# Shaping a nanobody against an HPr domain-containing protein

The target is an HPr domain-containing protein: MIERSFRMTDPQGMHARPASAVVKVAKGFSSDLTLIAEDSVSLKNMMKILSQGIQPGTAFTVQASGEDESAAIQAIADVLKNEGLAEEA

The starting nanobody, numbered sequentially and not by an antibody scheme: QLQLVESGGGLVQAGGSLRLSCTASGSTKYMGWFRQGPGKEREFVASIKWSSGRTYYADSVKGRFTISRDNAKNTLYLQMNSLKSEDTAVYYCAAFLDPSDSEDSDHWGKGTRVTVSS

Predicted complex (target, then binder):
Amino acid sequence: MIERSFRMTDPQGMHARPASAVVKVAKGFSSDLTLIAEDSVSLKNMMKILSQGIQPGTAFTVQASGEDESAAIQAIADVLKNEGLAEEA
Amino acid sequence: QLQLVESGGGLVQAGGSLRLSCTASGSTKYMGWFRQGPGKEREFVASIKWSSGRTYYADSVKGRFTISRDNAKNTLYLQMNSLKSEDTAVYYCAAFLDPSDSEDSDHWGKGTRVTVSS
Repeated sequence: MIERSFRMTDPQGMHARPASAVVKVAKGFSSDLTLIAEDSVSLKNMMKILSQGIQPGTAFTVQASGEDESAAIQAIADVLKNEGLAEEA
Repeated sequence: QLQLVESGGGLVQAGGSLRLSCTASGSTKYMGWFRQGPGKEREFVASIKWSSGRTYYADSVKGRFTISRDNAKNTLYLQMNSLKSEDTAVYYCAAFLDPSDSEDSDHWGKGTRVTVSS
């Protein structure tokens, strides 16, 4: 299990379009991918991600656990940066 | 077992309004609406965090749809105004009890059909 922490930089926070991109990437890996904010929720479930209500400037953590965990967490970090959604904290 | 029952779908002219309801048989932490249009994948519409009442919307429905709840009735609502033909879909109520559950254990209703005619 490995984890990395991020800060929301998108002025709209975690909204439907970039959340969809994150979910699509997350579903490409066999590892469990968890978003830790107010609660801990699967990064493979869009409703759970949006329900956390991550606002601009707030921090969250991504955990990856599984055989492809290193590749999975790096891919999530990349999509967060490429979408302009978050920066690593 | 959590049960979700939707109602309120129907045929409406573009520009019209409909109100969907979803009654849950027990407590939930998050509830929301998804929809699946003809030939499309199921997409997110709106959600509400039950404890705080905080709401989230897809960009395509912001300003037109309002999600709300009635805690006493365990009922979720979706007020749909200024309906467009692209809003035609089967609308599904969804809920989950434990956000930390790593499985996709979301609870889904059977759906209610909304048809928007021009």

All structures and outcomes here come from a structure prediction model, not from measurement, and real binding may differ.

## 1. Phenylalanine 96 to leucine, proline 99 to aspartate

The binder's Phe96 rests against the target's Met47 and Lys48, and its Pro99 against target Val41. What happens when they become leucine and aspartate?

Prediction: Binding stays about the same, so the starting design remains the running best. Leu96 keeps both neighbours and adds target Asn45, while the Asp99 backbone hydrogen-bonds to Lys48. Losses elsewhere, including the salt bridge from binder Lys49 to target Glu38, may offset these gains.

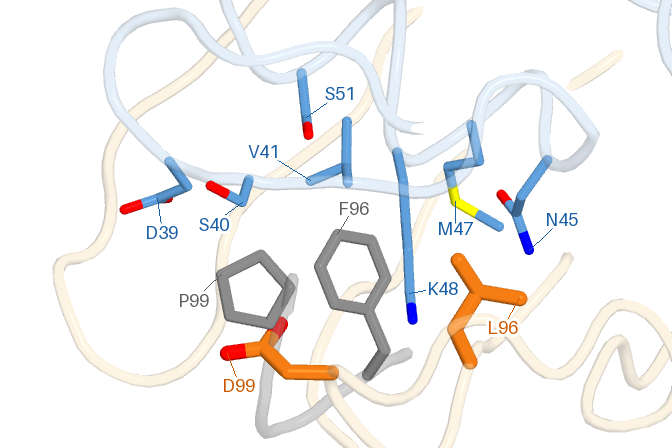
Phenylalanine 96 to leucine and proline 99 to aspartate, with old side chains gray, new ones orange, and target residues, including Val41, Met47 and Lys48, blue. Here and below, any dashes link polar atoms that lie close in one sampled model; the text follows the consensus of the predictions, so the two can differ.

## 2. Serine 102 to glutamate

Binder Ser102 only grazes the target's Ser42. What does a longer, acidic side chain do here?

Prediction: Modelled affinity hardly moves. Glu102 lies near the like charge of target Asp32, while binder Arg54 gains a salt bridge to target Glu38. The effects may cancel, and the substitution is not kept.

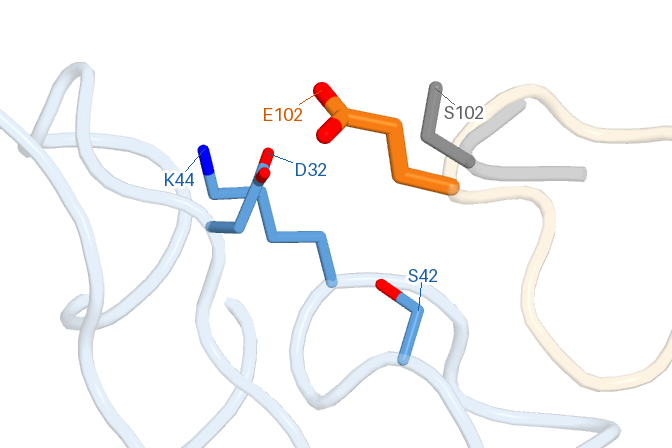
Serine 102 to glutamate near target Asp32, Ser42 and Lys44, with the old binder laid onto the new pose.

## 3. Phenylalanine 96 to aspartate

The ring of binder Phe96 lies against target Met47 and Lys48. What if a small acid takes its place?

Prediction: The variant comes out level with the running best and is set aside. Asp96 gives up Met47 but forms a salt bridge with Lys48, apparently an even trade of nonpolar contact for charge pairing.

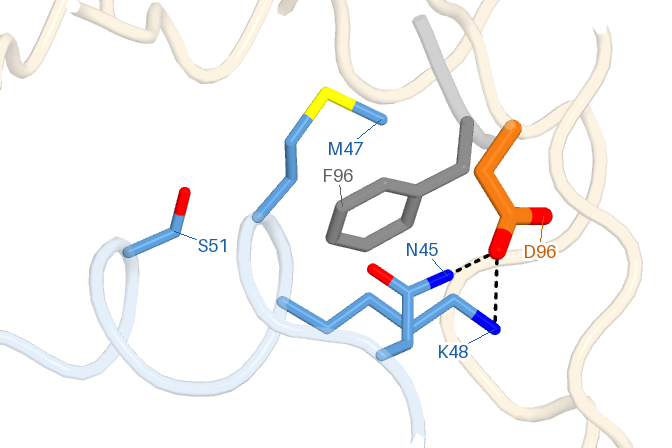
Phenylalanine 96 to aspartate, with target Asn45, Met47, Lys48 and Ser51.

## 4. Aspartate 106 to serine

Binder Asp106 hydrogen-bonds to target Asn45 and forms a salt bridge with Lys48. How does a small, neutral serine compare?

Prediction: Little change in binding is expected, and Asp106 stays. Ser106 only brushes Asn45, while binder Ser47 replaces binder Ala94 among the contacts of target Met47. The aspartate's charge seems dispensable.

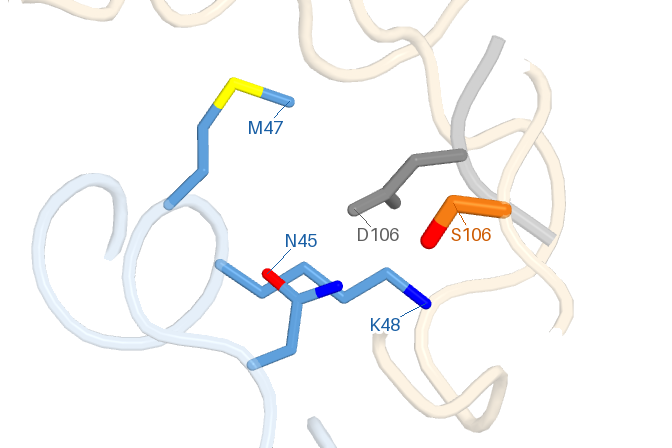
Aspartate 106 to serine, with target Asn45, Met47 and Lys48.

## 5. Tyrosine 56 to asparagine, serine 100 to histidine

Binder Tyr56 covers the target from Leu50 to Gly53 and hydrogen-bonds to the Ser51 backbone, while binder Ser100 just reaches target Ser40. What comes of shrinking the first and enlarging the second?

Prediction: The pair makes no clear difference and is not carried forward. Asn56 retains only Gly53, His100 settles against Ser40, and binder Arg54 pairs with target Glu38. The gains may compensate for the lost ring, but the two substitutions cannot be judged separately.

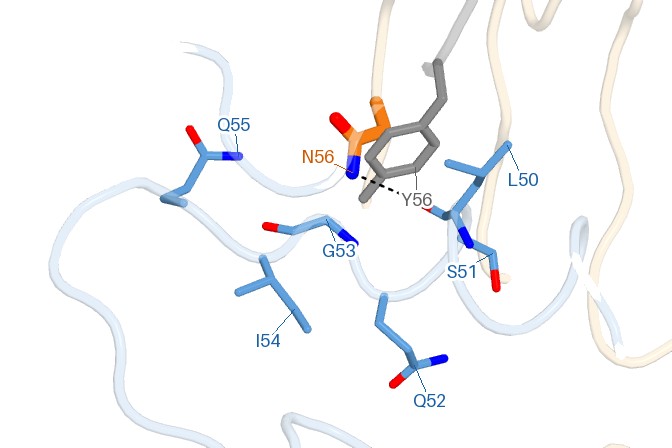
Tyrosine 56 to asparagine, with the target stretch from Leu50 to Gln55.

## 6. Alanine 94 to lysine

The methyl group of binder Ala94 touches Met47, on a target helix. How does a long, positively charged lysine fare there?

Prediction: The substitution is expected to hurt and is dropped. The model cannot place the binder reliably, so there are no new contacts to read. Lysine may be too large, or too polar, for a spot beside methionine.

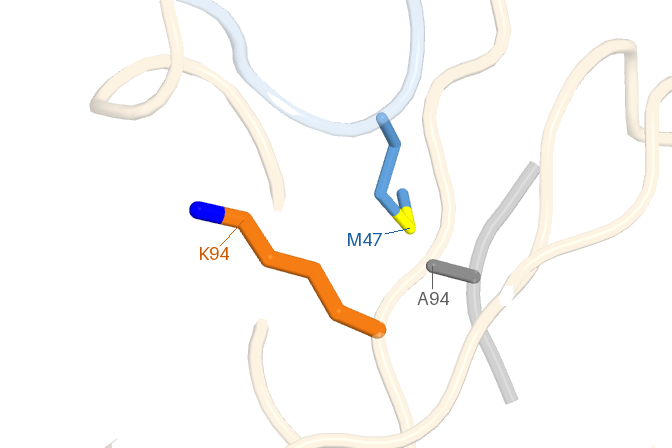
Alanine 94 to lysine beside target Met47.

## 7. Aspartate 106 to threonine

Binder Asp106 still engages target Asn45 and Lys48. What does threonine, one methyl group larger than serine, do in its place?

Prediction: This variant comes out behind, with no dependable bound arrangement, and Asp106 stays. Since serine is tolerated, lost charge alone is an unlikely cause. Threonine's branch next to the backbone may fit poorly.

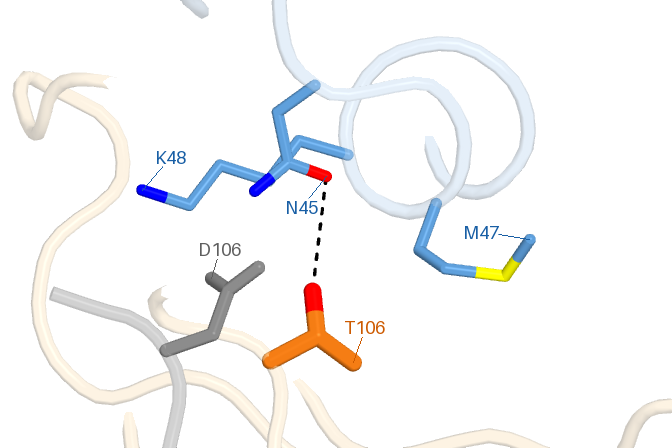
Aspartate 106 to threonine, with target Asn45, Met47 and Lys48.

## 8. Phenylalanine 96 to valine, proline 99 to aspartate

Binder Phe96 contacts target Met47 and Lys48, and binder Pro99 contacts target Val41. What if Asp99 is paired with valine at 96?

Prediction: The modelled interface improves, and this becomes the running best. Val96 leans on Lys48, and Asp99 keeps the Val41 contact despite lying near target Asp39. Elsewhere, binder Tyr30, Phe44 and Ser47 gain contact with target Lys48, Ala16 and Met47 respectively, though Tyr30 loses its hydrogen bond to Asp39.

Variant 1 differs only in having leucine at 96, so valine is the better partner for Asp99, perhaps because a compact side chain lets its neighbours settle closer. The contribution of Asp99 itself is unknown.

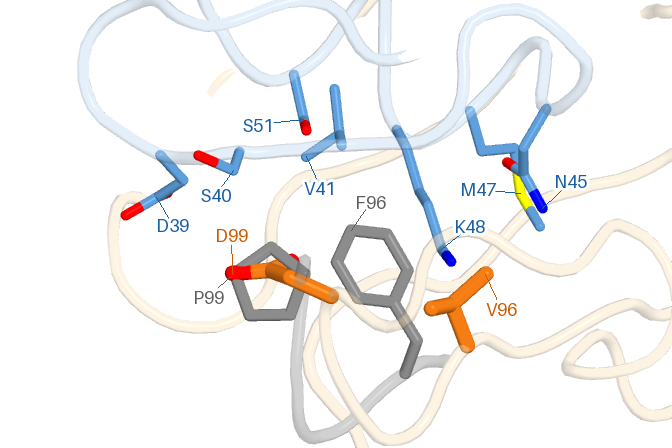
Phenylalanine 96 to valine and proline 99 to aspartate, with target Asp39, Val41, Met47 and Lys48.

## 9. Aspartate 106 to asparagine

In the new running best, binder Asp106 hydrogen-bonds to target Asn45 and has no salt bridge. What follows from keeping its shape and removing its charge?

Prediction: Modelled affinity rises, and Asn106 is carried forward. The bond to Asn45 survives, and binder Asp104 now hydrogen-bonds to target Ser42 and takes over contact with Lys44 from binder Glu103. Removing an unpaired charge may help this very acidic loop settle.

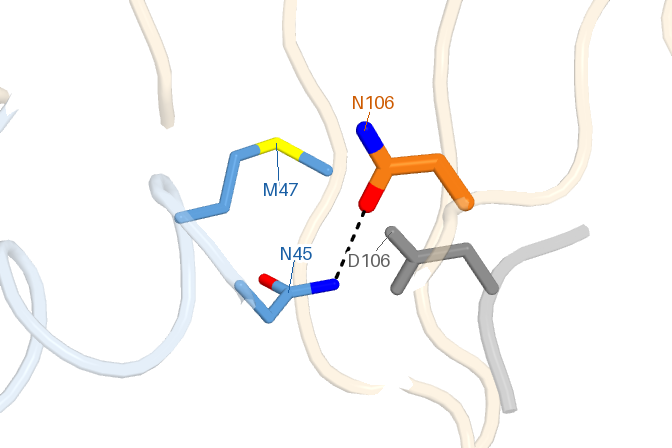
Aspartate 106 to asparagine, with target Asn45 and Met47.

## 10. Aspartate 104 to alanine

Binder Asp104 bonds to target Ser42 and lies against Lys44. What happens when it is trimmed to alanine?

Prediction: Expected binding is essentially unchanged, and Asp104 stays. Ala104 loses the Ser42 bond but still touches Lys44, and its backbone hydrogen-bonds to target Asn45. The carboxylate appears to be optional.

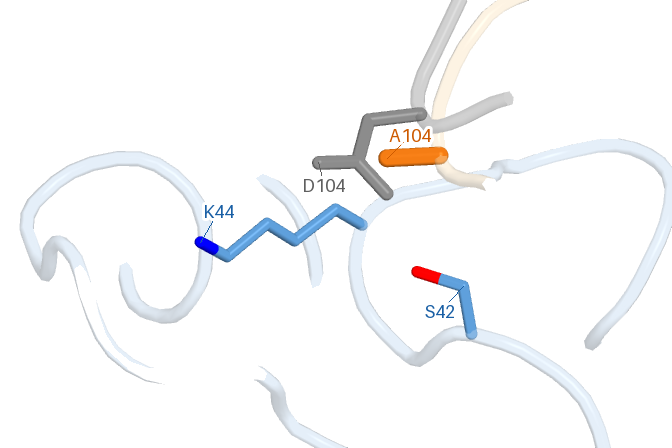
Aspartate 104 to alanine, with target Ser42 and Lys44.

## 11. Serine 102 to leucine

Binder Ser102 now has no consistent contact with the target. Does a hydrophobic leucine change anything?

Prediction: Leucine is predicted to improve binding and joins the running best. It rests against Val41 on a target strand, while binder Tyr30 bonds to target Gln52 and binder Ala94 touches target Met47. Binder Asp101 replaces Asp99 as the acid near target Asp39. Covering the nonpolar valine probably explains the gain; glutamate, tried in the starting design, made no such contact.

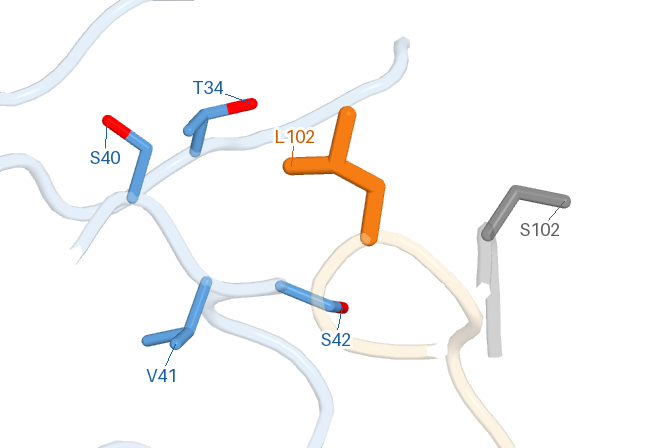
Serine 102 to leucine near target Thr34, Ser40, Val41 and Ser42, with the old binder laid onto the new pose.

## 12. Glutamate 103 to histidine, asparagine 106 to isoleucine

The backbone of binder Glu103 hydrogen-bonds to target Lys48, and binder Asn106 bonds to target Asn45. How do histidine and isoleucine do in their places?

Prediction: The variant falls far behind and is discarded. His103 has no stable target contact, and Ile106 exchanges the Asn45 bond for contact with Met47. Binder Lys29 and Lys49 also lose their salt bridges to target Asp39 and Glu38. Isoleucine branches as threonine does, which may matter, but either substitution could be responsible.

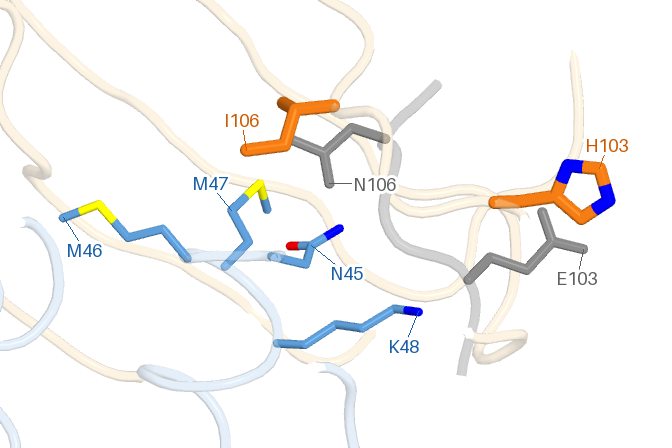
Glutamate 103 to histidine and asparagine 106 to isoleucine, with target Asn45 through Lys48.

## 13. Tyrosine 30 to arginine, serine 100 to isoleucine

Binder Tyr30 hydrogen-bonds to target Asp39 and Gln52 and lies against Lys48 and Ser51. The backbone of binder Ser100 also bonds to Lys48. What is the effect of replacing both?

Prediction: Computed affinity falls sharply, the binder's placement becomes uncertain, and neither substitution is kept. Losing the well-connected tyrosine is a plausible cause, especially as arginine could bring positive charge near Lys48, but Ile100 may share the blame.

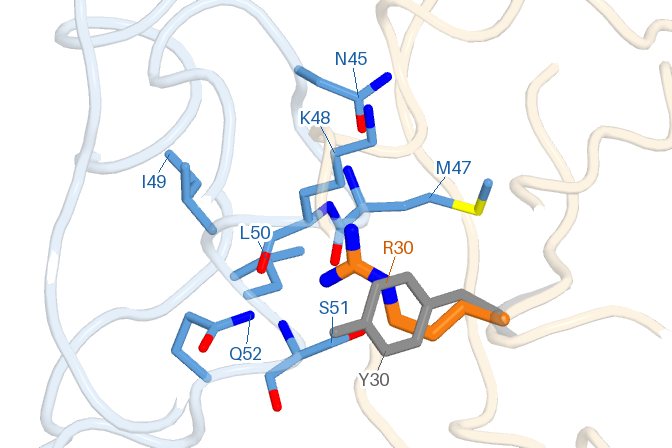
Tyrosine 30 to arginine near target Lys48, Ser51 and Gln52, with the variant laid onto the earlier design's pose.

## 14. Aspartate 104 to tryptophan

Binder Asp104 touches target Lys44 and hydrogen-bonds to Ser42 and, through its backbone, to Asn45. What does a large aromatic side chain do here?

Prediction: The modelled interface deteriorates badly, so Asp104 stays. Trp104 keeps only the Lys44 contact, and the salt bridges of binder Lys29 and Lys49 disappear. Since alanine is tolerated, the likely problem is bulk that shifts the binder.

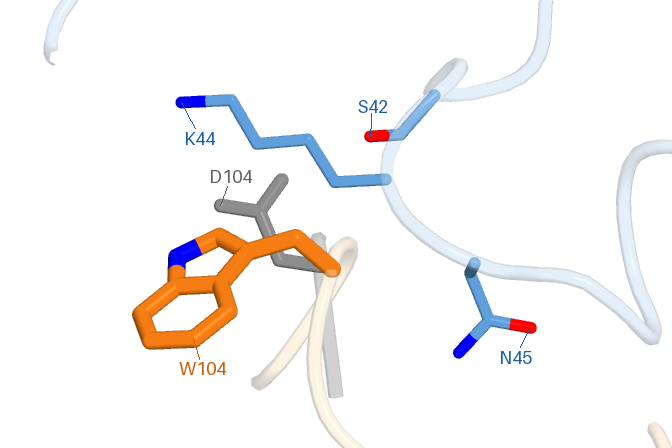
Aspartate 104 to tryptophan, with target Ser42, Lys44 and Asn45.

## 15. Alanine 94 to methionine

Binder Ala94 sits against target Met47. How does a longer side chain fare when it carries no charge?

Prediction: Methionine is expected to impair binding severely and is not kept. No trustworthy complex emerges. With both lysine and methionine behind alanine, lack of room is the simplest inference.

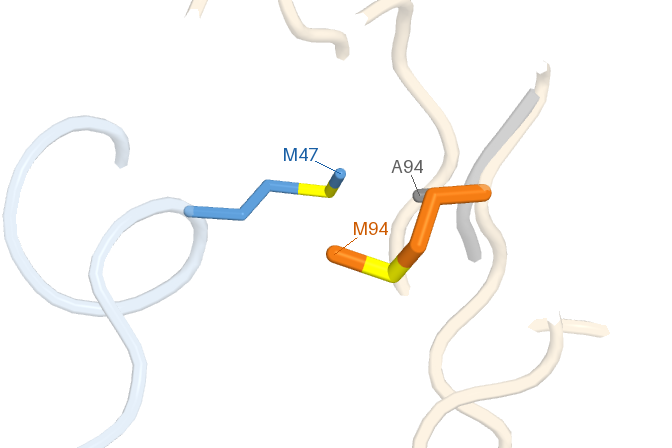
Alanine 94 to methionine beside target Met47.

## 16. Serine 100 to lysine

Binder Ser100 hydrogen-bonds to target Lys48 through its backbone. Does a lysine side chain matter here?

Prediction: Modelled binding holds steady, and the running best is unchanged. Lys100 makes the same backbone bond, which probably explains why the swap matters so little.

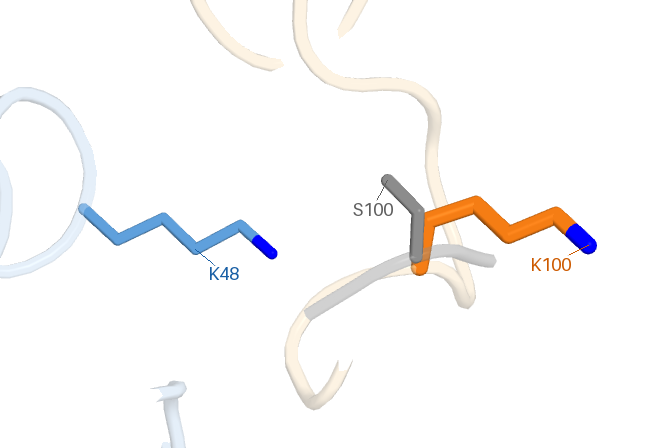
Serine 100 to lysine beside target Lys48.

## 17. Valine 96 to methionine

Binder Val96 leans on target Lys48. What about a longer, more flexible methionine?

Prediction: The variant comes out behind, and Val96 stays. Met96 touches the same lysine, so the contacts do not explain the result, though it echoes valine's advantage over the longer leucine.

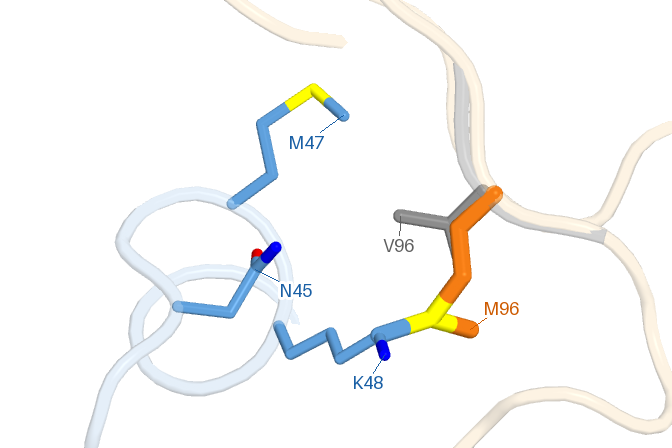
Valine 96 to methionine, with target Asn45, Met47 and Lys48.

## What this target wants from a binder

The overall best is variant 11, which comes out far ahead of the start in the prediction and has a confidently modelled interface. It carries phenylalanine 96 to valine, proline 99 to aspartate, serine 102 to leucine and aspartate 106 to asparagine.

Its sequence: QLQLVESGGGLVQAGGSLRLSCTASGSTKYMGWFRQGPGKEREFVASIKWSSGRTYYADSVKGRFTISRDNAKNTLYLQMNSLKSEDTAVYYCAAVLDDSDLEDSNHWGKGTRVTVSS

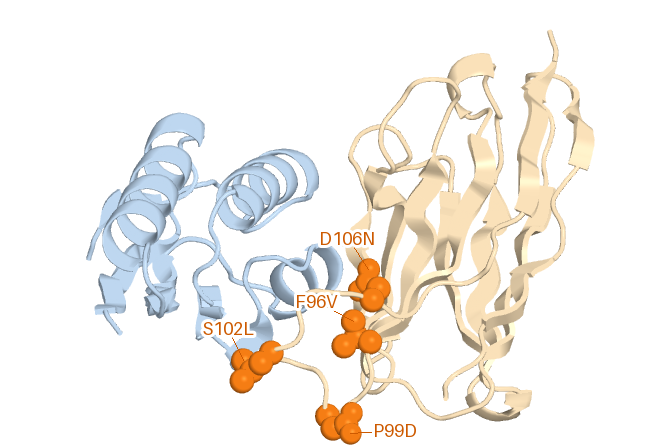
The whole final complex, with the target pale blue, the binder pale orange and the side chains that differ from the start as orange spheres.

The predictions favor a binder that covers the target's helical stretch from Met46 to Gln52 with aromatic side chains, here Tyr30, Phe34, Phe44 and Tyr56. Alongside them, binder Lys29, Lys49 and Arg54 pair with the target's acidic Glu38 and Asp39. These roles are read mostly from contacts: none of these residues is substituted alone, and Tyr56 is replaceable in one paired variant.

The evidence is more direct in and around the binder's long loop. The predictions favor a small alanine at 94 against target Met47, a compact valine at 96 against Lys48, a hydrophobic leucine at 102 on Val41, and a neutral asparagine at 106 bonding to Asn45. Binder position 100 works through its backbone and accepts lysine, while 104 accepts aspartate or alanine.

They argue against long side chains at binder position 94, methionine at 96 and great bulk at 104. More tentatively, they also discourage branching next to the backbone at 106 and giving up Tyr30.